Designing a minibinder for a core-binding domain protein

The target is a core-binding (CB) domain-containing protein from Betaproteobacteria.

Target sequence: MTLSVARNKRYEARKLLSNDVDPAMLKQVTKRASRVSAENSFEAIAREWYAKFSGEWVPSHGEKIIRRLERDLFPWIGKRPIAEITAPELLAVLRRIENRGALDTAHRAHQNCGQVFRYAIATGRAERDPSPDLRGALPPAGYSGSS

Starting binder sequence: NEELKRKLKIRLTELETQIDIFREFFEQGPSSSTIRIFYNYFGGDEEGYGDDAEDLSDQIQNKFTSLLIQRLAVKRMLEEIEEEEEEEQ

Computed backbone of the complex, before any changes:
Amino acid sequence: MTLSVARNKRYEARKLLSNDVDPAMLKQVTKRASRVSAENSFEAIAREWYAKFSGEWVPSHGEKIIRRLERDLFPWIGKRPIAEITAPELLAVLRRIENRGALDTAHRAHQNCGQVFRYAIATGRAERDPSPDLRGALPPAGYSGSS
Amino acid sequence: NEELKRKLKIRLTELETQIDIFREFFEQGPSSSTIRIFYNYFGGDEEGYGDDAEDLSDQIQNKFTSLLIQRLAVKRMLEEIEEEEEEEQ
Repeated sequence: MTLSVARNKRYEARKLLSNDVDPAMLKQVTKRASRVSAENSFEAIAREWYAKFSGEWVPSHGEKIIRRLERDLFPWIGKRPIAEITAPELLAVLRRIENRGALDTAHRAHQNCGQVFRYAIATGRAERDPSPDLRGALPPAGYSGSS
Repeated sequence: NEELKRKLKIRLTELETQIDIFREFFEQGPSSSTIRIFYNYFGGDEEGYGDDAEDLSDQIQNKFTSLLIQRLAVKRMLEEIEEEEEEEQ
């Protein structure tokens, strides 16, 4: 281990402690997320979210959402524990939609994911929503529709 | 602690008012022109959603769902504070 690598590791450890994160509290938060990760896959939480809120919507709104989730999201991230999904992973899924020429669908999927992540946070199944980190990562909806 | 609880109760009241406004709007079966007006005042787009005129109603419904989720989060935070206070007795 080089001297610079040793200094980096000590800096990272000190940074974690100085960010007002009690190691015991961090362990408890991490354990809570891990304890329920198998039942808290993206698909499980998204379907719970859909079931909870779809009664408030016009039926066509809900039908578009569940179709989009099942076609474009669940095959790629549906089995991932929702607390472990990163912004790059989410972006890769959205870019698959964009690459098939469906930029409007990609933007709507991004919005749906944000609500699923915020629902997960509101119910204690996640700590962070990665979707805001992707703001501006897709072209504007009117831009790419001309190909 | 008491300051956080007070702010959360104020926020909860604001959310309930907004939720009632959205619920009443949808119950009245609004026209396309009133949908656009409502969107301009209340709909705010979290991601700069493009000018997809086809689905302003969908965007208003997404905002409504966001308010419901925020209410759930605020209620959960208040419950956690009250549980902590009970454990300190």

All structures and binding changes described here are computational predictions that have not been checked by measurement.

1. What does Asp52→Gly do in a binder loop, where the aspartate has no lasting contact with the target? The candidate is predicted to bind more weakly than the starting design. Glycine makes no steady contact either, but the binder shifts, and its Asp55 and Asp58 lose their salt bridges to target Arg108. A more flexible loop may position these acids less well.

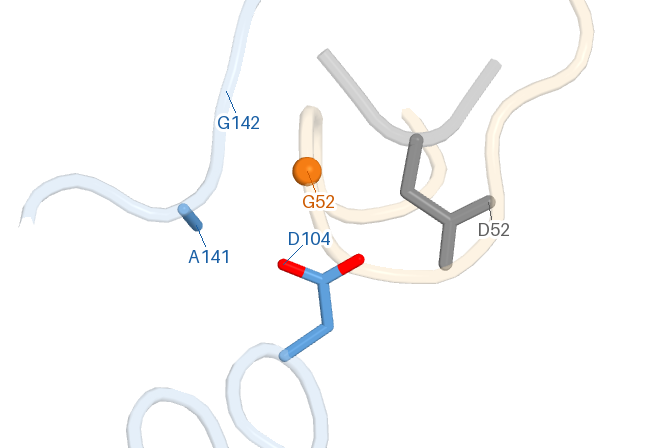
Asp52→Gly near target Asp104, Ala141 and Gly142, with the old residue in gray, the new in orange and the target's residues in blue. The close-ups each come from a single predicted structure, whose polar contacts are dashed; a bond that most other predictions lack is treated as absent in the text.

2. Leu68, in the binder's third helix, rests against target Phe53 and Glu56, so how does Leu68→Ile fare? It is predicted to bind far worse than the starting design. Isoleucine keeps Phe53 but loses Glu56. It branches closer to the backbone than leucine, and that shape probably fits this spot poorly.

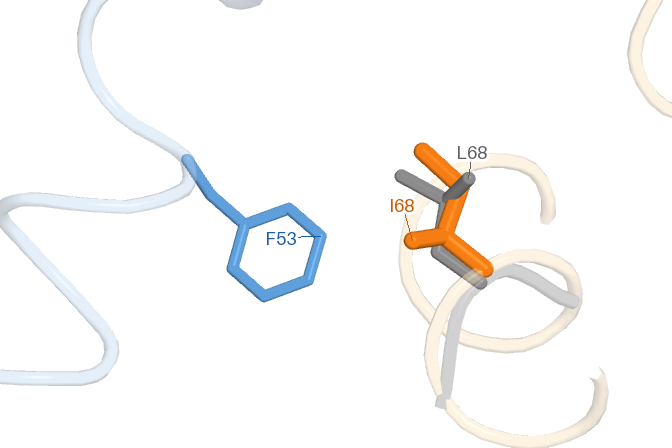
Leu68→Ile beside target Phe53.

3. What about Asn62→Lys, where the third-helix asparagine hydrogen-bonds to target His61 and Gln111 and, through its backbone, to Gln115? The predicted effect is strongly negative. No reliable bound arrangement emerges, so the new contacts are unknown. A long, positive side chain may not fit where a compact amide does.

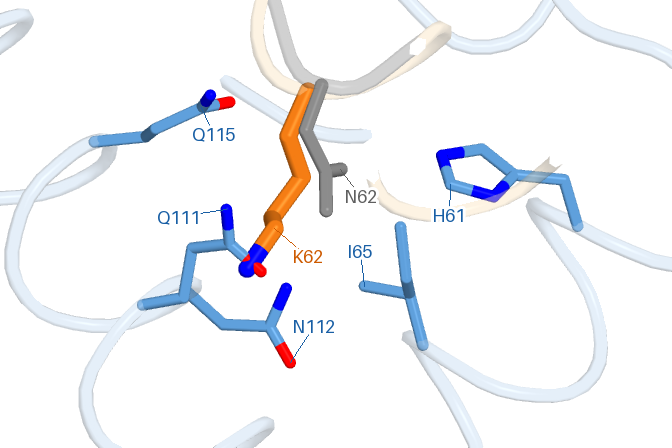
Asn62→Lys overlaid on the earlier complex, near target His61, Gln111 and Gln115.

4. In the same helix, Asp55 forms a salt bridge with target Arg108 and Phe64 leans on target Glu56. What follows from Asp55→Glu/Phe64→Pro? The pair is predicted to be severely damaging, and the binder cannot be placed with confidence. Proline tends to break helices and is the natural suspect, but the two effects cannot be separated.

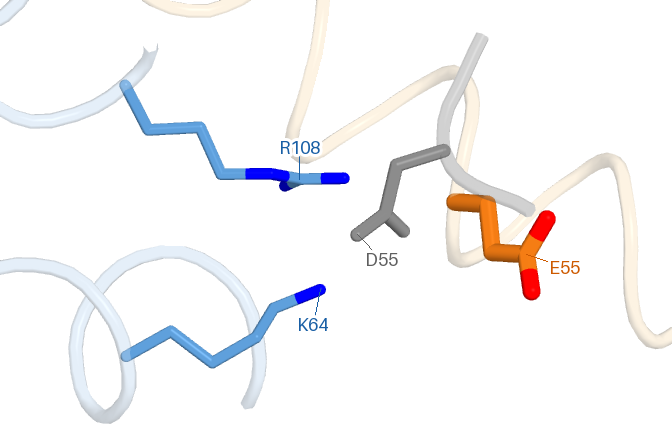
Asp55→Glu overlaid on the earlier complex, near target Lys64 and Arg108.

5. Farther along this helix, how does Arg76→Gln affect a position that touches target Thr123? The candidate is predicted to bind more tightly and replaces the starting design as the best design so far. Glutamine only grazes target Ala122. As the binder resettles, its Tyr49 gains a hydrogen bond to target Gln111, while its Asp58 loses the salt bridge to target Arg108. The shorter, uncharged side chain may allow a better overall fit.

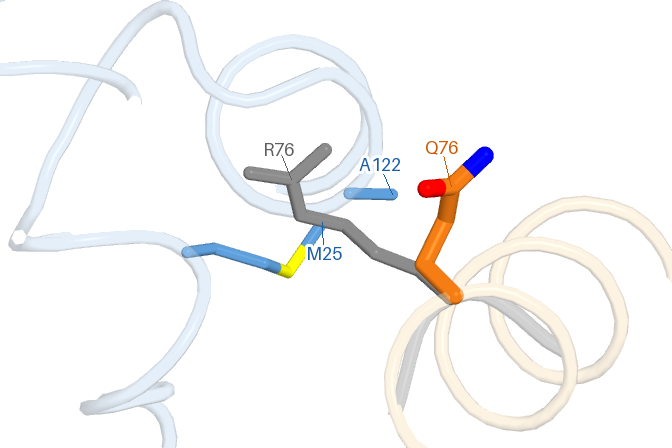
Arg76→Gln with target Met25 and Ala122.

6. Binder Glu47 reaches from the loop to target His107, so what happens when Glu47→Asp shortens it? Binding is predicted to be weaker than for the best design so far. Aspartate merely brushes target Gln111, and in the shifted complex binder Asn62 no longer nestles against that residue. The loop seems to need glutamate's reach.

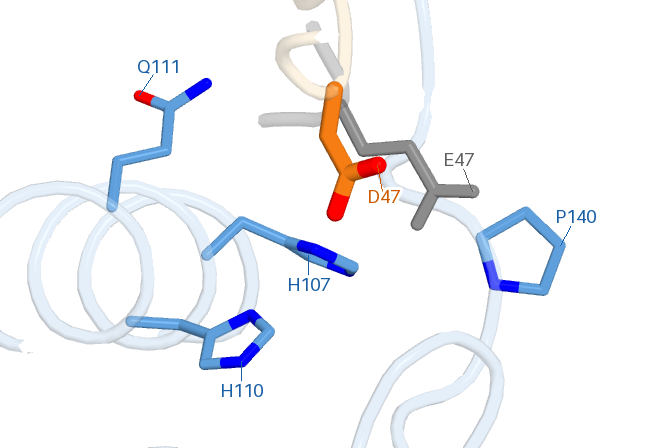
Glu47→Asp near target His107, His110, Gln111 and Pro140.

7. What comes of Ser66→Asp/Glu84→Tyr in the third helix, where the serine lightly touches target Gln115 and the glutamate has no stable partner? The pair is predicted to be beneficial, and both replacements enter the best design so far. Asp66 hydrogen-bonds to target Gln115 and forms a salt bridge with target Arg118, while Tyr84 stays unengaged. The binder moves, and its Glu47 gains a hydrogen bond to the backbone of target Ala141 as its Tyr49 and Asn62 lose theirs to target Gln111. The new charge pair is a plausible cause, although this candidate does not isolate it.

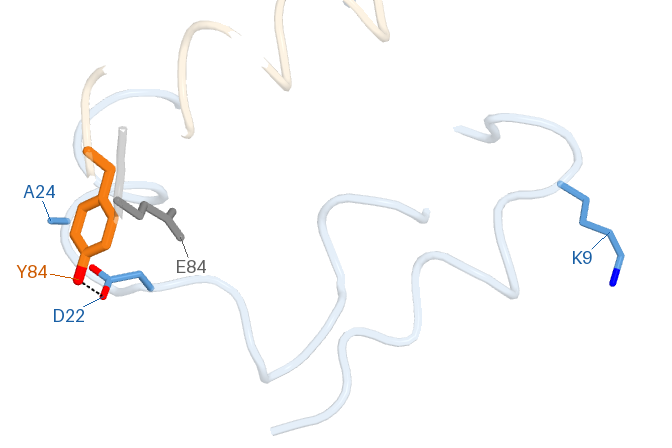
Glu84→Tyr with target Lys9, Asp22 and Ala24.

8. The backbone of binder Gly48, in the loop, hydrogen-bonds to target Arg108, whereas binder Tyr84 holds nothing on the target. How does Gly48→Ala/Tyr84→Ala compare? It is predicted to bind worse. Neither alanine makes a lasting contact, the backbone bond disappears, and binder Glu47 comes away from target His107. Glycine may permit a loop shape that alanine resists.

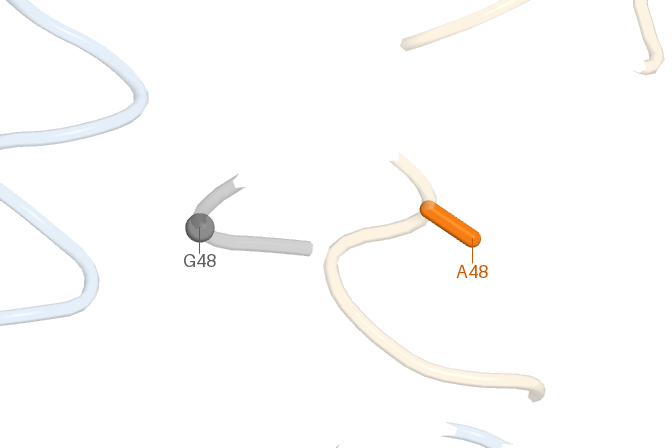
Gly48→Ala, with no target residue close enough to draw.

9. Does reversing a charge with Glu80→Lys matter at a third-helix position with no steady target contact? The replacement is predicted to be neutral and is not kept. Lysine finds no partner either, which probably explains the indifference.

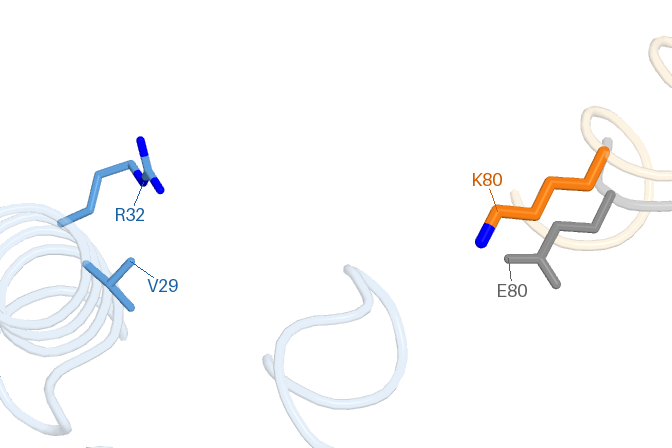
Glu80→Lys with target Val29 and Arg32.

10. What if Phe64→Leu removes the binder ring that lies against target Glu56? This is predicted to be tolerated, without a gain, so Phe64 stays. The binder shifts and leucine only skims Glu56, suggesting that the aromatic contact contributes little. Unlike proline, leucine is well suited to a helix.

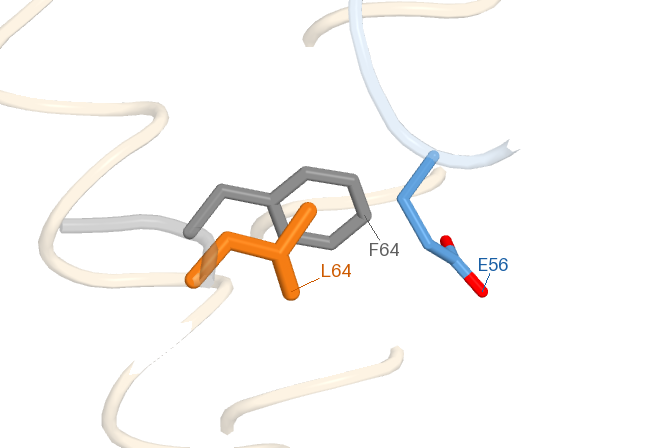
Phe64→Leu beside target Glu56.

11. Binder Tyr49 lies against target Arg108, so how does the loop take the larger ring of Tyr49→Trp? The predicted effect is negative. Tryptophan touches target Arg108 and Gln111, but binder Glu47 loses its contact with target His107 and its bond to target Ala141, and binder Gly48 loses its bond to Arg108. The extra bulk appears to dislodge its neighbors.

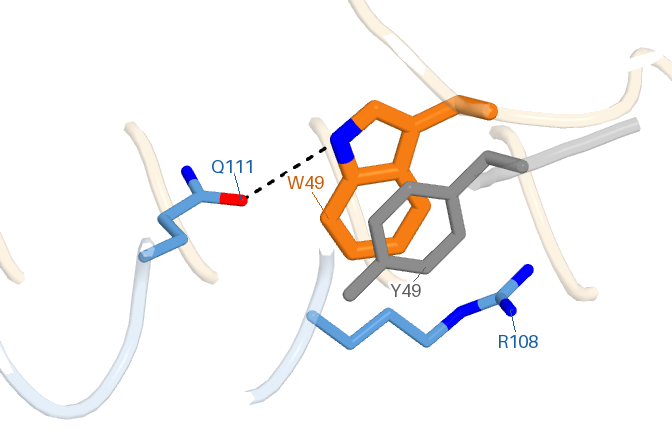
Tyr49→Trp beside target Arg108 and Gln111.

12. Binder Asp58 touches and hydrogen-bonds to target His61 and pairs with target Lys64, while binder Asp66 holds target Gln115 and Arg118. What does Asp58→Glu/Asp66→Ser do? The candidate is predicted to bind much more weakly. Glu58 still touches His61 but lacks the hydrogen bond, and its salt bridge goes to target Arg108 instead. Ser66 scarcely reaches Gln115 and gives up Arg118. The binder shifts, and its Asn62 also loses its bond to His61. Either replacement, or both, could be responsible.

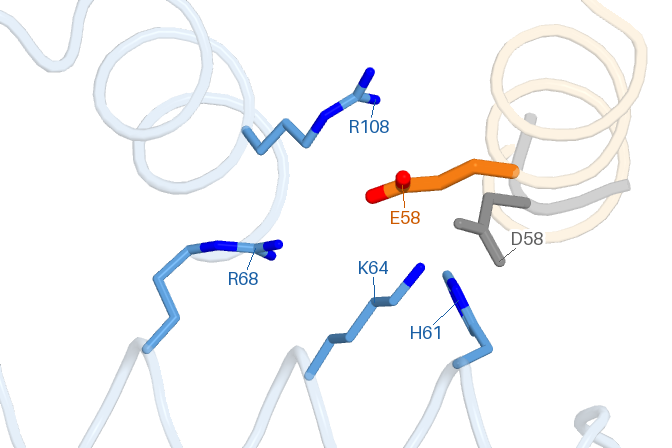
Asp58→Glu among target His61, Lys64, Arg68 and Arg108.

13. How does Leu72→Ile play out where the third-helix leucine meets target Tyr119 and Ala122? The predicted effect is neutral, and Leu72 is retained. Isoleucine keeps those partners and adds target Lys52 and Phe53, while binder Ile69 regains target Tyr119. The wider contacts do not explain the unchanged outcome.

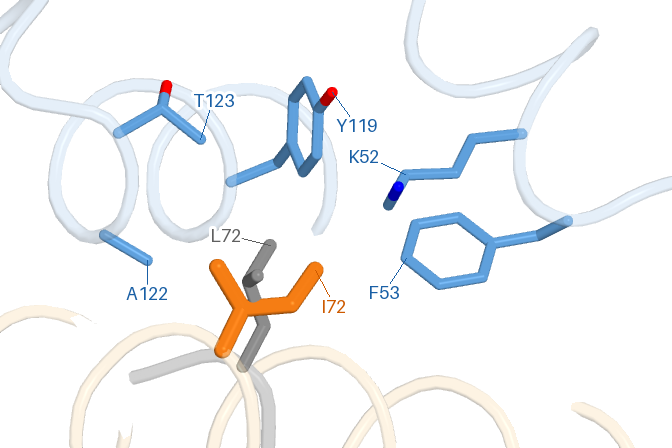
Leu72→Ile among target Lys52, Phe53, Tyr119 and Ala122.

14. What results from Thr17→Lys/Gly48→Ala, which alters a first-helix residue with no regular target contact and the glycine bonded to target Arg108? The combination is predicted to be deleterious. Neither new residue engages the target. Binder Tyr49 and Gln59 gain contacts, but binder Glu46 loses target Gln111, and binder Glu47 loses target His107 and its bond to Ala141. A rearranged loop is again the likely cost.

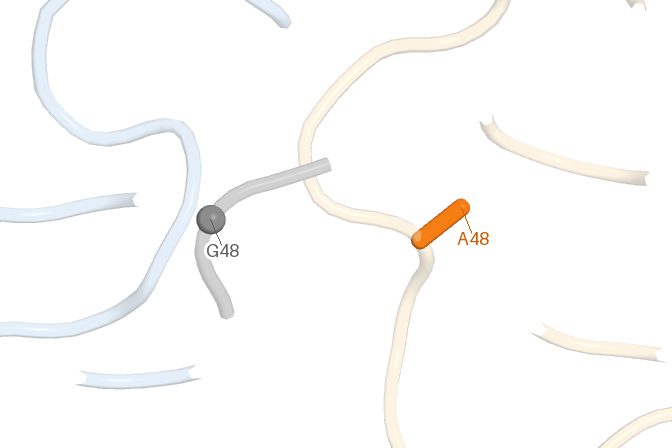
Gly48→Ala in this candidate, with no target residue within drawing range.

15. Does trimming an unpartnered binder side chain with Glu80→Ala change anything? The candidate is predicted to bind about as well as the best design so far and is set aside. Alanine also makes no steady contact, so side-chain length seems unimportant here.

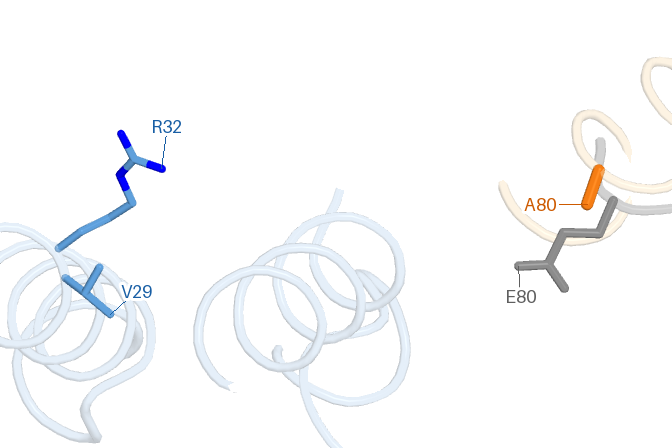
Glu80→Ala with target Val29 and Arg32.

16. What does Tyr84→Ala do alone, given that the tyrosine has no persistent target contact? It is predicted to be neutral, and Tyr84 remains. Alanine is equally unengaged. This points to Gly48→Ala as the harmful part of candidate 8 and, since the tyrosine is dispensable, to Ser66→Asp as the likely useful part of candidate 7.

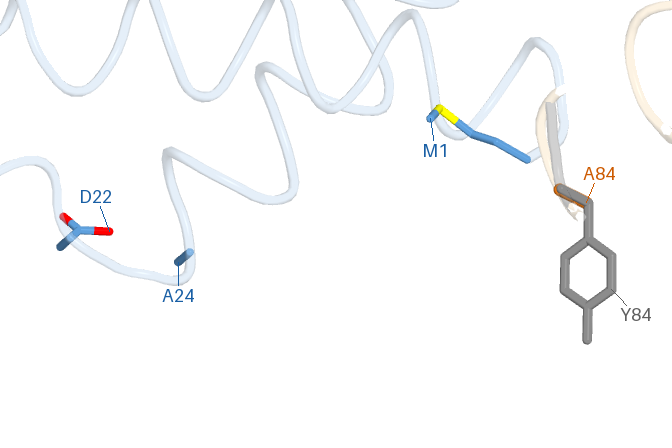
Tyr84→Ala with target Met1, Asp22 and Ala24.

17. In the binder's first helix, Leu8 has no stable target contact, so what is the effect of Leu8→Met? Predicted binding is essentially unchanged, and the replacement is not adopted. The binder shifts, but methionine gains no partner. One hydrophobic residue presumably stands in for the other.

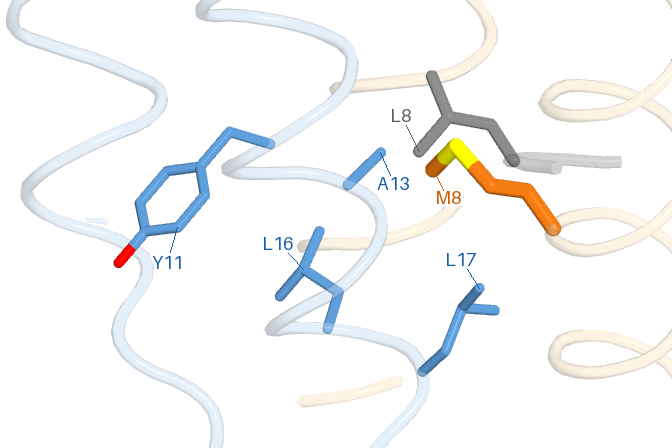
Leu8→Met with target Tyr11, Ala13, Leu16 and Leu17.

18. How does Tyr49→Phe/Glu83→Gly fare, taking the hydroxyl from the ring beside target Arg108 and an unpartnered side chain from the third helix? It is predicted to bind worse. Phe49 touches target Arg108 and Gln111, while Gly83 makes no lasting contact. Binder Glu46 loses Gln111, and binder Glu47 and Gly48 lose their hydrogen bonds to the target. The resemblance to candidate 11 suggests that the loop prefers tyrosine, though glycine may also loosen the helix.

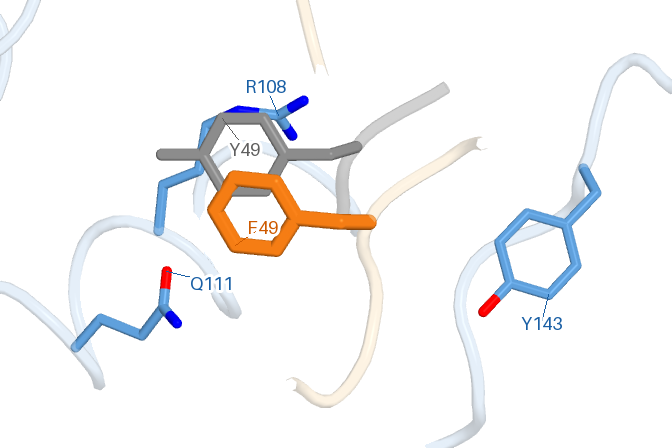
Tyr49→Phe near target Arg108, Gln111 and Tyr143.

19. What happens when Glu80→Gln removes the charge from a binder residue with no steady hold on the target? The replacement is predicted to be tolerated but brings no advantage and is not kept. Like lysine and alanine, glutamine stays unengaged, consistent with a position outside the interface.

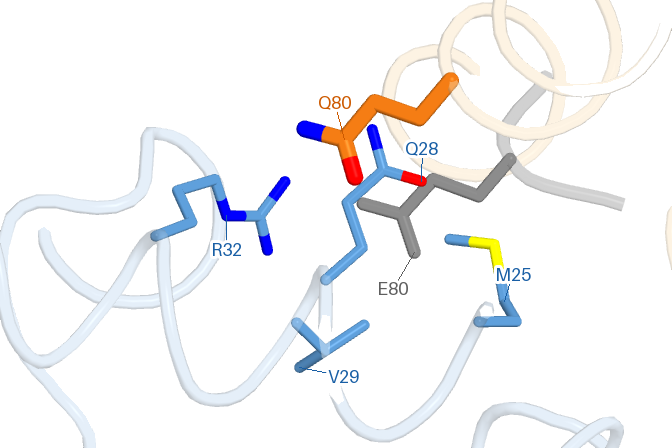
Glu80→Gln with target Met25, Gln28, Val29 and Arg32.

The best design overall is candidate 7, which carries Ser66→Asp/Arg76→Gln/Glu84→Tyr and is predicted to bind far more tightly than the starting design.

Final binder sequence: NEELKRKLKIRLTELETQIDIFREFFEQGPSSSTIRIFYNYFGGDEEGYGDDAEDLSDQIQNKFTDLLIQRLAVKQMLEEIEEYEEEEQ

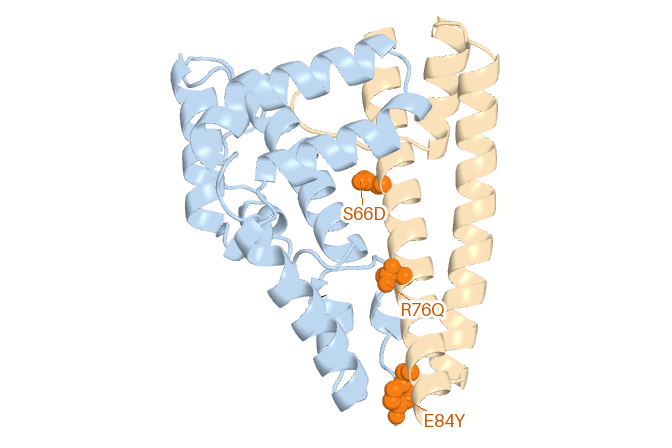
The final complex, with the target in pale blue, the binder in pale orange and the side chains that differ from the start as orange spheres.

The predictions favor a binder whose third helix offers short acids and amides to the target's polar, largely positive patch. Binder Asp55, Asp58 and Asp66 pair with target Arg108, Lys64 and Arg118 respectively, and binder Asn62 hydrogen-bonds to target His61. Farther along, hydrophobic binder residues 68, 69, 72 and 73 cover target Phe53, Tyr119 and Ala122. Leucine is strongly preferred to isoleucine at binder position 68, either serves at 72, phenylalanine or leucine suits 64, and glutamine is favored over arginine at 76. Binder Arg23, Glu54, Gln61 and Thr65 also meet the target, but like Ile69 and Ala73 they are never varied.

In the binder's loop, the predictions favor a long acid at 47, glycine at 48 and tyrosine at 49, against target His107, Arg108 and Ala141. They argue against glycine at binder position 52, lysine at 62, probably proline within the helix, and replacements that gain a contact at their neighbors' expense. Binder positions 8, 80 and 84 make no steady contact and appear indifferent to the single replacements tried.